# Editing a nanobody against a ferredoxin subunit

The target is the probable 3-phenylpropionate dioxygenase ferredoxin subunit.

Target sequence: MSETWTFVCADGELLPSEMKTVWDEVTATPIVVFNFDGHFYALEDRCSHEDYELSPGTFDGATGSIECVLHGARFDVRDGRALCAPAYGPVTKFPVKFQHGGVWTRDDRG

Starting nanobody, numbered sequentially along the chain: QVQLQESGGGLVQAGGSLRLSCAASGSISYISGMGWYRQAPGKQREFVAISWGRSLFYAGSVKGRFTISRDNAKNTVYLQMNSLEPEDTAVYYCNVRDRGVSYWGQGTQVTVSA

Backbone model:
Amino acid sequence: MSETWTFVCADGELLPSEMKTVWDEVTATPIVVFNFDGHFYALEDRCSHEDYELSPGTFDGATGSIECVLHGARFDVRDGRALCAPAYGPVTKFPVKFQHGGVWTRDDRG
Amino acid sequence: QVQLQESGGGLVQAGGSLRLSCAASGSISYISGMGWYRQAPGKQREFVAISWGRSLFYAGSVKGRFTISRDNAKNTVYLQMNSLEPEDTAVYYCNVRDRGVSYWGQGTQVTVSA
Repeated sequence: MSETWTFVCADGELLPSEMKTVWDEVTATPIVVFNFDGHFYALEDRCSHEDYELSPGTFDGATGSIECVLHGARFDVRDGRALCAPAYGPVTKFPVKFQHGGVWTRDDRG
Repeated sequence: QVQLQESGGGLVQAGGSLRLSCAASGSISYISGMGWYRQAPGKQREFVAISWGRSLFYAGSVKGRFTISRDNAKNTVYLQMNSLEPEDTAVYYCNVRDRGVSYWGQGTQVTVSA
């Protein structure tokens, strides 16, 4: 099972309202990590509407939403839930931890 | 129904270079990622590099020596491998992700002699 965490950034490197994509090498999963008002959240970098990358979209750091560029589907960065049409289902959420002076994430689905 | 054609493998001396290519064809919808994994005899397949969206990712063991690039007009991904070492010897597999489905090439052998 994957016990391996993927390094995202050093403490303080990813500022509020910023996001960064990393690659989970074990599961071959793209993960986008958001700094929402000082709190860090990780979602699969994949819009559930059209299976398009989520990270080219617009992260609204005031509301905590990410909008997919393709059809404007919006998701809550905290838990991946769909906020409006055309989104039908949620985006997968992944864990975040703070260790060794940095932020880490992983695809924990298996 | 995406087909992958890999090329560029072979035998090279340590310190040498090779360039791998992988062309995707067939019923392509939307390719979000193209990259490379490798498998040495008796070992598990391991990540090498991937072009995902606007981002490039490398395994630590190849960072600084390998460069991945992508020609979207040709649906082709390249791996420039410089400063090759004997531990880079493996079968290299192209991986393409089209609308959430992963496709794998048949692999190309890279052998680096001391």

All structures and binding effects described here are predicted by computation, not measured in a laboratory.

## Ser32→Arg

With Ser32→Arg in CDR1, computed binding goes down against the starting design, our first reference. The serine only grazes the target's Glu53. Arginine might seem a natural partner for that acid, but the mutant has no reliably modelled binding position, so contacts cannot explain the loss.

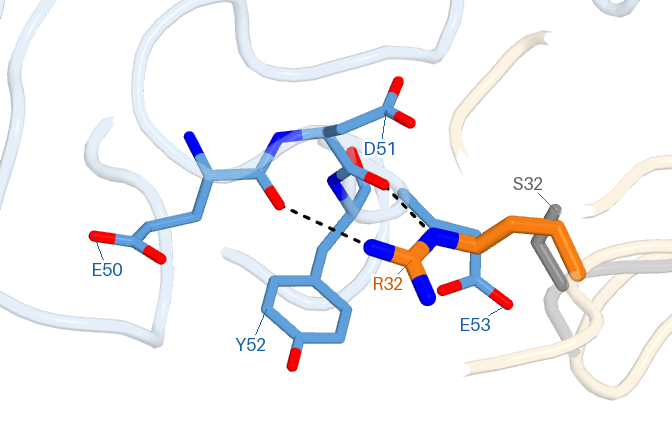
Ser32→Arg near the target's Glu50, Asp51, Tyr52 and Glu53, with the old side chain gray, the new one orange and target residues blue. Each close-up shows one of several predicted models, with close polar atoms joined by dashes; a bond that most other predictions lack is treated as absent in the text.

## Ile50→Tyr and Gly100→His

Together, Ile50→Tyr in CDR2 and Gly100→His in CDR3 are expected to reduce affinity. In the reference, Ile50 rests against the target's Trp23, and the Gly100 backbone hydrogen-bonds to the target's Asp51. The mutant's placement is uncertain, but either added ring could crowd a close fit.

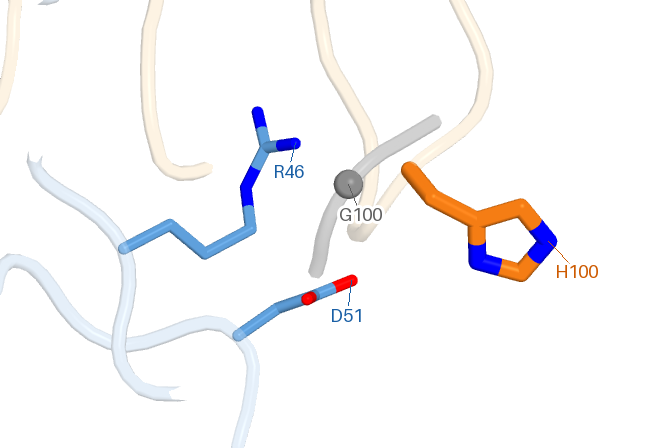
Gly100→His near the target's Arg46 and Asp51.

## Tyr30→Leu and Tyr58→Arg

Computed binding goes down sharply with Tyr30→Leu in CDR1 and Tyr58→Arg in CDR2. Tyr30 lies against the target's Tyr52 and Glu53 and hydrogen-bonds to the latter, while Tyr58 just brushes the target's Glu25. Leucine's side chain cannot hydrogen-bond, which may matter, but no dependable complex emerges and either edit could be responsible.

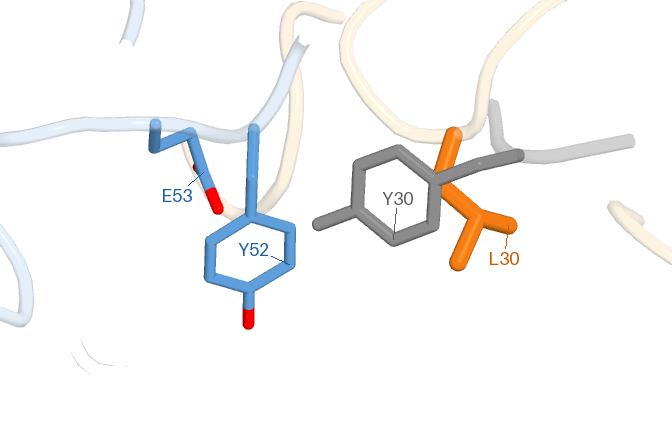
Tyr30→Leu beside the target's Tyr52 and Glu53.

## Arg54→Lys

Arg54→Lys in CDR2 leaves computed binding about the same. Neither side chain keeps a lasting contact with the target, and the positive charge is preserved. The reference stays.

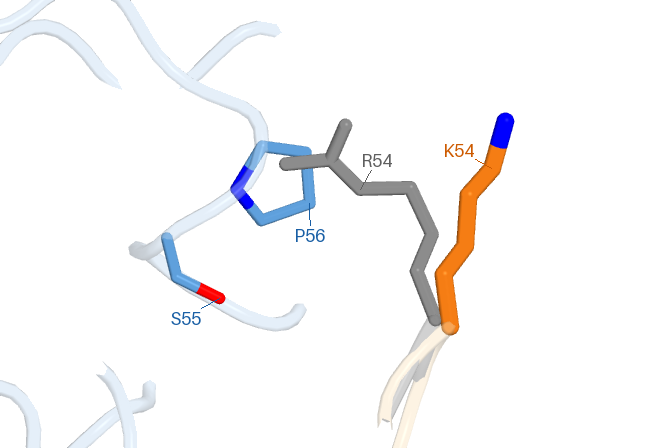
Arg54→Lys with the target's Ser55 and Pro56.

## Phe57→Leu and Gly100→Tyr

Combining Phe57→Leu in CDR2 with Gly100→Tyr is expected to reduce affinity greatly. Phe57 covers Thr21, Val22 and Trp23 on a target strand. Leucine offers less surface there, while tyrosine adds bulk where the glycine backbone meets the target's Asp51. Both are plausible causes, though the mutant cannot be placed with confidence.

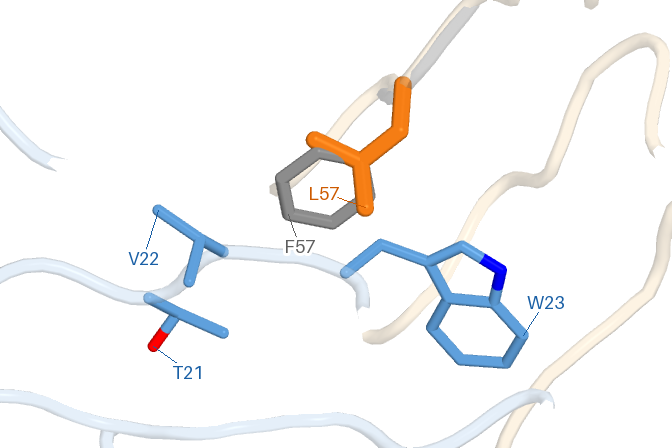
Phe57→Leu by the target's Thr21, Val22 and Trp23, with the mutant laid onto the reference's pose.

## Phe57→Ile

Phe57→Ile alone sends computed binding steeply down, and no trustworthy binding position remains. Isoleucine is also hydrophobic, so the target's Thr21–Trp23 stretch probably needs more than a greasy partner. A broad, flat ring appears to suit it better than a branched chain.

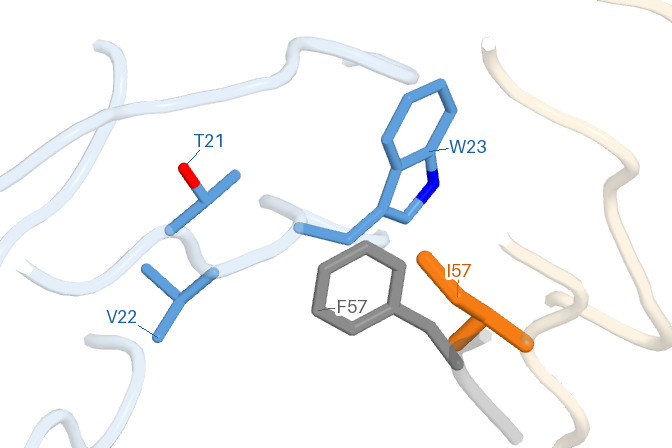
Phe57→Ile by the target's Thr21, Val22 and Trp23.

## Tyr30→Ala and Arg54→Met

A large drop in computed binding follows Tyr30→Ala with Arg54→Met, and the complex is poorly defined. Alanine is too short to replace the tyrosine's contacts with the target's Tyr52 and Glu53. Arg54 has no stable partner to lose, so position 30 is the likelier cause, although this mutant does not separate them.

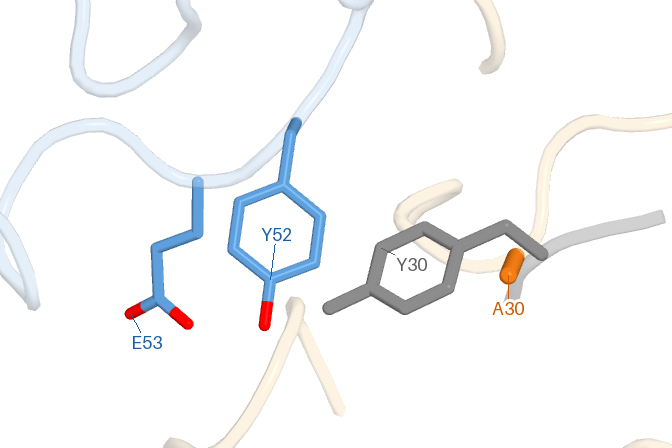
Tyr30→Ala beside the target's Tyr52 and Glu53.

## Ser32→Tyr and Tyr58→His

The pair Ser32→Tyr and Tyr58→His is expected to reduce affinity substantially. The original residues make only glancing contacts, with the target's Glu53 and Glu25 respectively. With no convincing placement for the mutant, the size of the loss goes unexplained.

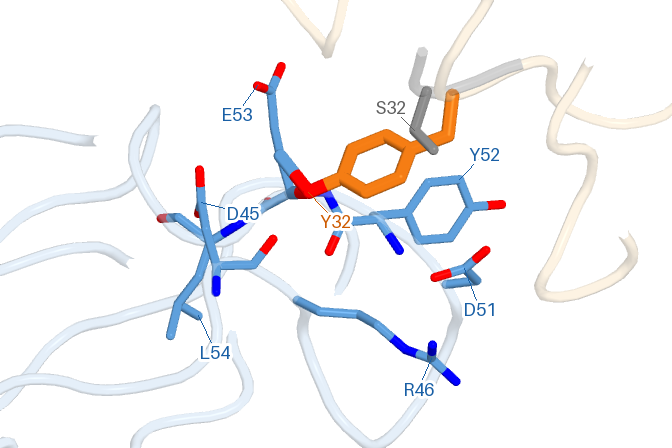
Ser32→Tyr near the target's Asp45, Arg46 and Asp51 through Leu54.

## Arg54→Gly and Ser55→Asn

Computed binding is essentially unchanged by Arg54→Gly and Ser55→Asn in CDR2. Position 54 still has no regular partner, and Asn55 skims the target's Thr21 as the serine does. This part of the loop seems to contribute little, and neither edit is kept.

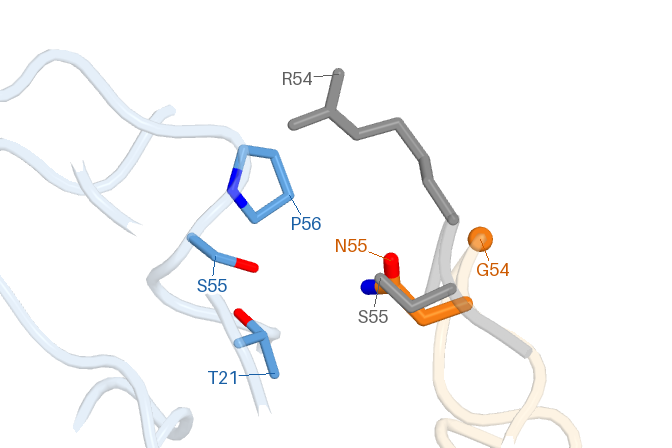
Arg54→Gly and Ser55→Asn with the target's Thr21, Ser55 and Pro56.

## Tyr30→Met and Arg99→Gly

With Tyr30→Met and the CDR3 edit Arg99→Gly, computed binding goes far down. The mutant gives up both the tyrosine that hydrogen-bonds to the target's Glu53 and the arginine that forms a salt bridge with its Glu50. Its placement is unresolved, but losing two polar partners for one acidic loop could account for the drop.

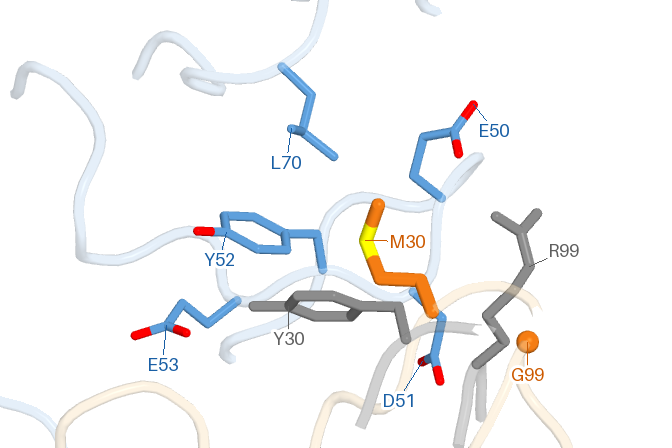
Tyr30→Met and Arg99→Gly near the target's Glu50 through Glu53 and Leu70.

## Arg97→Tyr

Arg97→Tyr in CDR3 is expected to enhance affinity. The arginine forms a salt bridge with the target's Glu44, but also sits close to the positive charge of its Arg46. Tyrosine instead leans on the target's Trp23 and hydrogen-bonds to the backbone of its Ala28.

Aromatic contact and relief from repulsion apparently outweigh losing both the salt bridge and the Gly100 backbone bond to the target's Asp51. A salt bridge is best judged alongside the charges around it. This mutant becomes the reference.

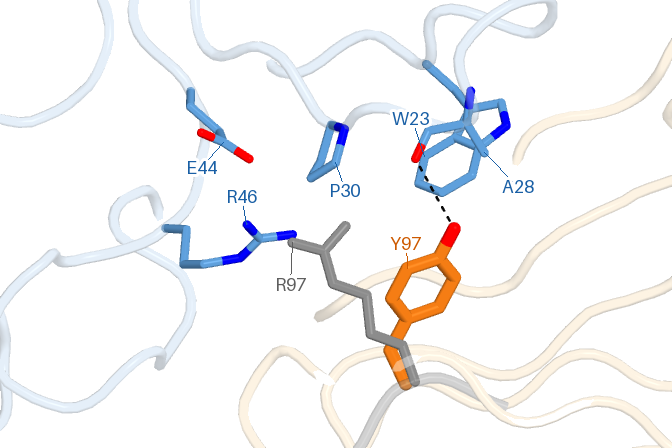
Arg97→Tyr among the target's Trp23, Ala28, Pro30, Glu44 and Arg46.

## Ser32→Arg and Asp98→Arg

On the Tyr97 reference, Ser32→Arg with the CDR3 edit Asp98→Arg makes computed binding go up strongly. Ser32 now lies against the target's Glu53, and its replacement forms a salt bridge with that residue while contacting the neighbouring Tyr52. Asp98 has no persistent contact, and Arg98 only just reaches the target's Asp51, but the charge reversal may suit this acidic loop.

Elsewhere, framework Tyr37 gains contact with the target's Glu25 and Ala28. Tyr97 meets the target's Pro30 but loses its bond to Ala28, and Tyr30 lets go of the target's Glu53. Since Ser32→Arg alone lowered computed binding in the starting design, any benefit from it appears to depend on Tyr97, Arg98 or both. Both edits join the reference.

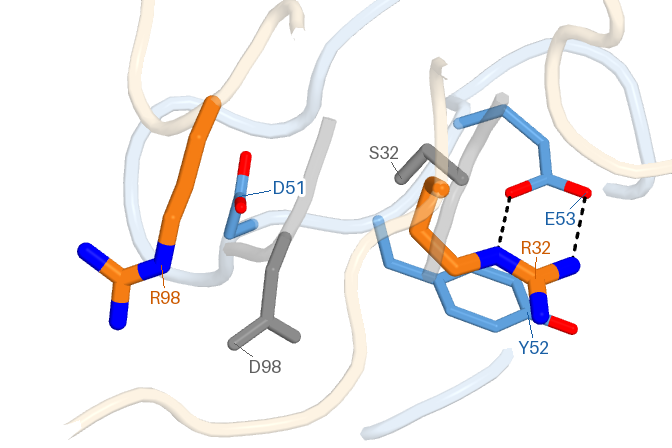
Ser32→Arg and Asp98→Arg beside the target's Asp51, Tyr52 and Glu53.

## Gly100→Ser

Gly100→Ser is expected to reduce affinity severely. The glycine lightly touches the target's Glu44 and Arg46, and serine actually adds a hydrogen bond to Glu44, so contacts do not explain the result. The loop may need glycine's small size or backbone freedom, which would also fit the earlier histidine and tyrosine mutants.

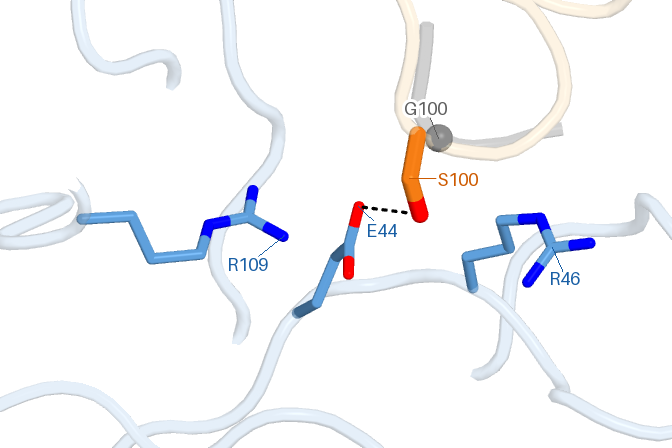
Gly100→Ser near the target's Glu44, Arg46 and Arg109.

## Arg54→Met and Arg98→Asn

Computed binding goes down a long way with Arg54→Met and Arg98→Asn, and the binding position becomes uncertain. In the reference, Arg54 grazes the target's Glu53 and Pro56, and Arg98 grazes its Asp51. Such light contacts explain little, but removing two positive charges may weaken attraction to the acidic surface.

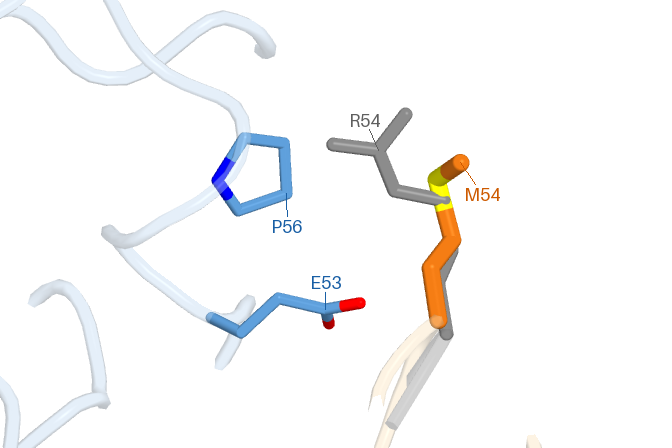
Arg54→Met near the target's Glu53 and Pro56.

## Phe57→Asn and Asn95→Ile

Phe57→Asn with Asn95→Ile in CDR3 is expected to reduce affinity by a wide margin. Asn57 abandons the target's Thr21–Trp23 stretch and merely brushes its Glu25. Ile95 presses on the target's Trp23, whereas Asn95 only skims Trp23 and Ala28.

The whole nanobody shifts. Arg32 gains a hydrogen bond to the target's Thr21, and Tyr97 reaches the target's Glu53 and Asp45 backbone. However, Arg32 leaves the target's Tyr52, framework Phe47 leaves its Trp23, and Trp52 loses a hydrogen bond to its Asp45. As with Phe57→Ile, the missing ring is a likely cause.

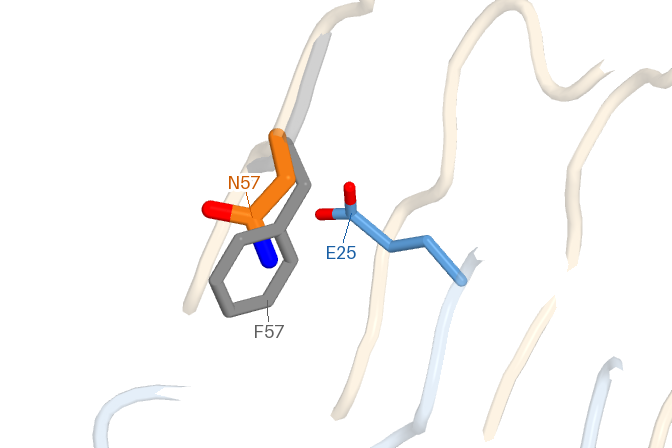
Phe57→Asn near the target's Glu25, with the reference laid onto the mutant's pose.

## Arg98→His and Ser102→Val

The CDR3 edits Arg98→His and Ser102→Val bring computed binding down markedly, leaving no well-defined complex. Histidine largely removes the positive charge near the target's Asp51. Valine lacks the hydroxyl of Ser102, a residue that hydrogen-bonds to the target's Ala28 backbone. Either loss could contribute.

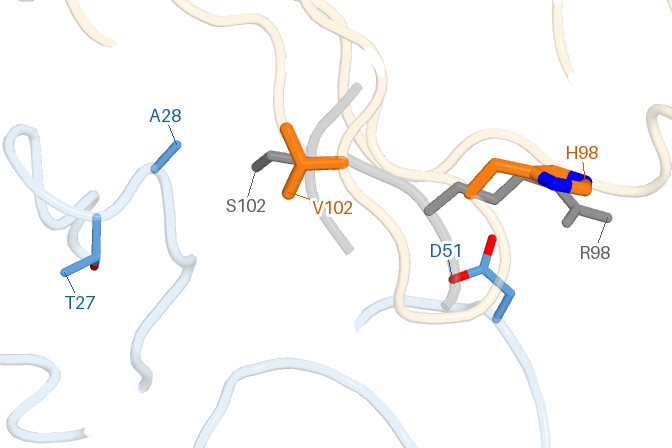
Arg98→His and Ser102→Val near the target's Thr27, Ala28 and Asp51, with the mutant laid onto the reference's pose.

## Tyr30→Arg and Ser102→Asn

Tyr30→Arg with Ser102→Asn is expected to enhance affinity. In this reference, Tyr30 makes only faint contact with the target's Asp51. Arg30 forms a salt bridge with the target's Glu50 and lies along its Tyr52 and Leu70, combining charge and packing as leucine, alanine and methionine cannot.

Asn102 keeps the hydrogen bond to the target's Ala28 backbone, adds one to its Thr27 backbone, and nestles against Ala28. Both edits look useful, though their shares are unknown, and both are kept.

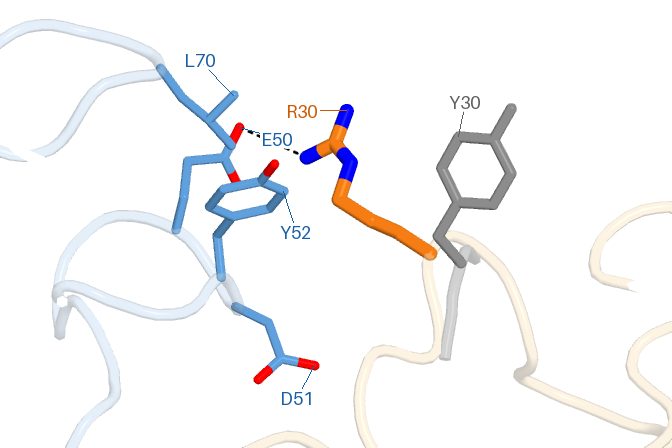
Tyr30→Arg among the target's Glu50, Asp51, Tyr52 and Leu70.

## The resulting design and what the target favors

The best design carries Tyr30→Arg, Ser32→Arg, Arg97→Tyr, Asp98→Arg and Ser102→Asn. Its computed binding is far above that of the starting nanobody, and its interface is predicted with confidence.

Final sequence: QVQLQESGGGLVQAGGSLRLSCAASGSISRIRGMGWYRQAPGKQREFVAISWGRSLFYAGSVKGRFTISRDNAKNTVYLQMNSLEPEDTAVYYCNVYRRGVNYWGQGTQVTVSA

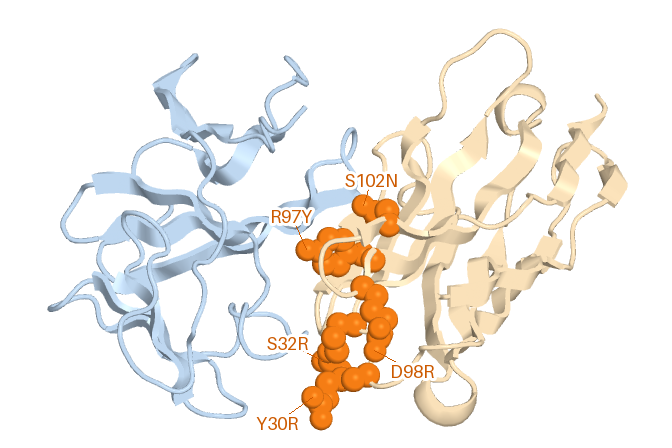
The final complex, with the target pale blue, the nanobody pale orange and side chains that differ from the start as orange spheres.

The predictions favor a largely aromatic cluster around the target's Trp23, supplied by the nanobody's Tyr37, Phe47, Ile50, Trp52, Phe57 and Tyr97. The clearest cases are the ring at 57 and the neutral tyrosine at 97, which in the final model also contacts the target's Pro30 and Arg46 and hydrogen-bonds to its Glu44.

Facing the target's acidic Glu50–Glu53 loop, they favor arginines at nanobody positions 30, 32 and 98, each supported only in combination with other edits. Arg99 contacts the target's Asp51 and bonds to it through the backbone. At the target's Thr27 and Ala28, a polar residue such as Asn102 appears to fit, with framework Trp104 also resting on Ala28.

The predictions argue against replacing Phe57 with a non-aromatic residue, adding a side chain at Gly100, keeping a positive charge at 97 beside the target's Arg46, or stripping positive charge from the nanobody where it faces the acidic loop.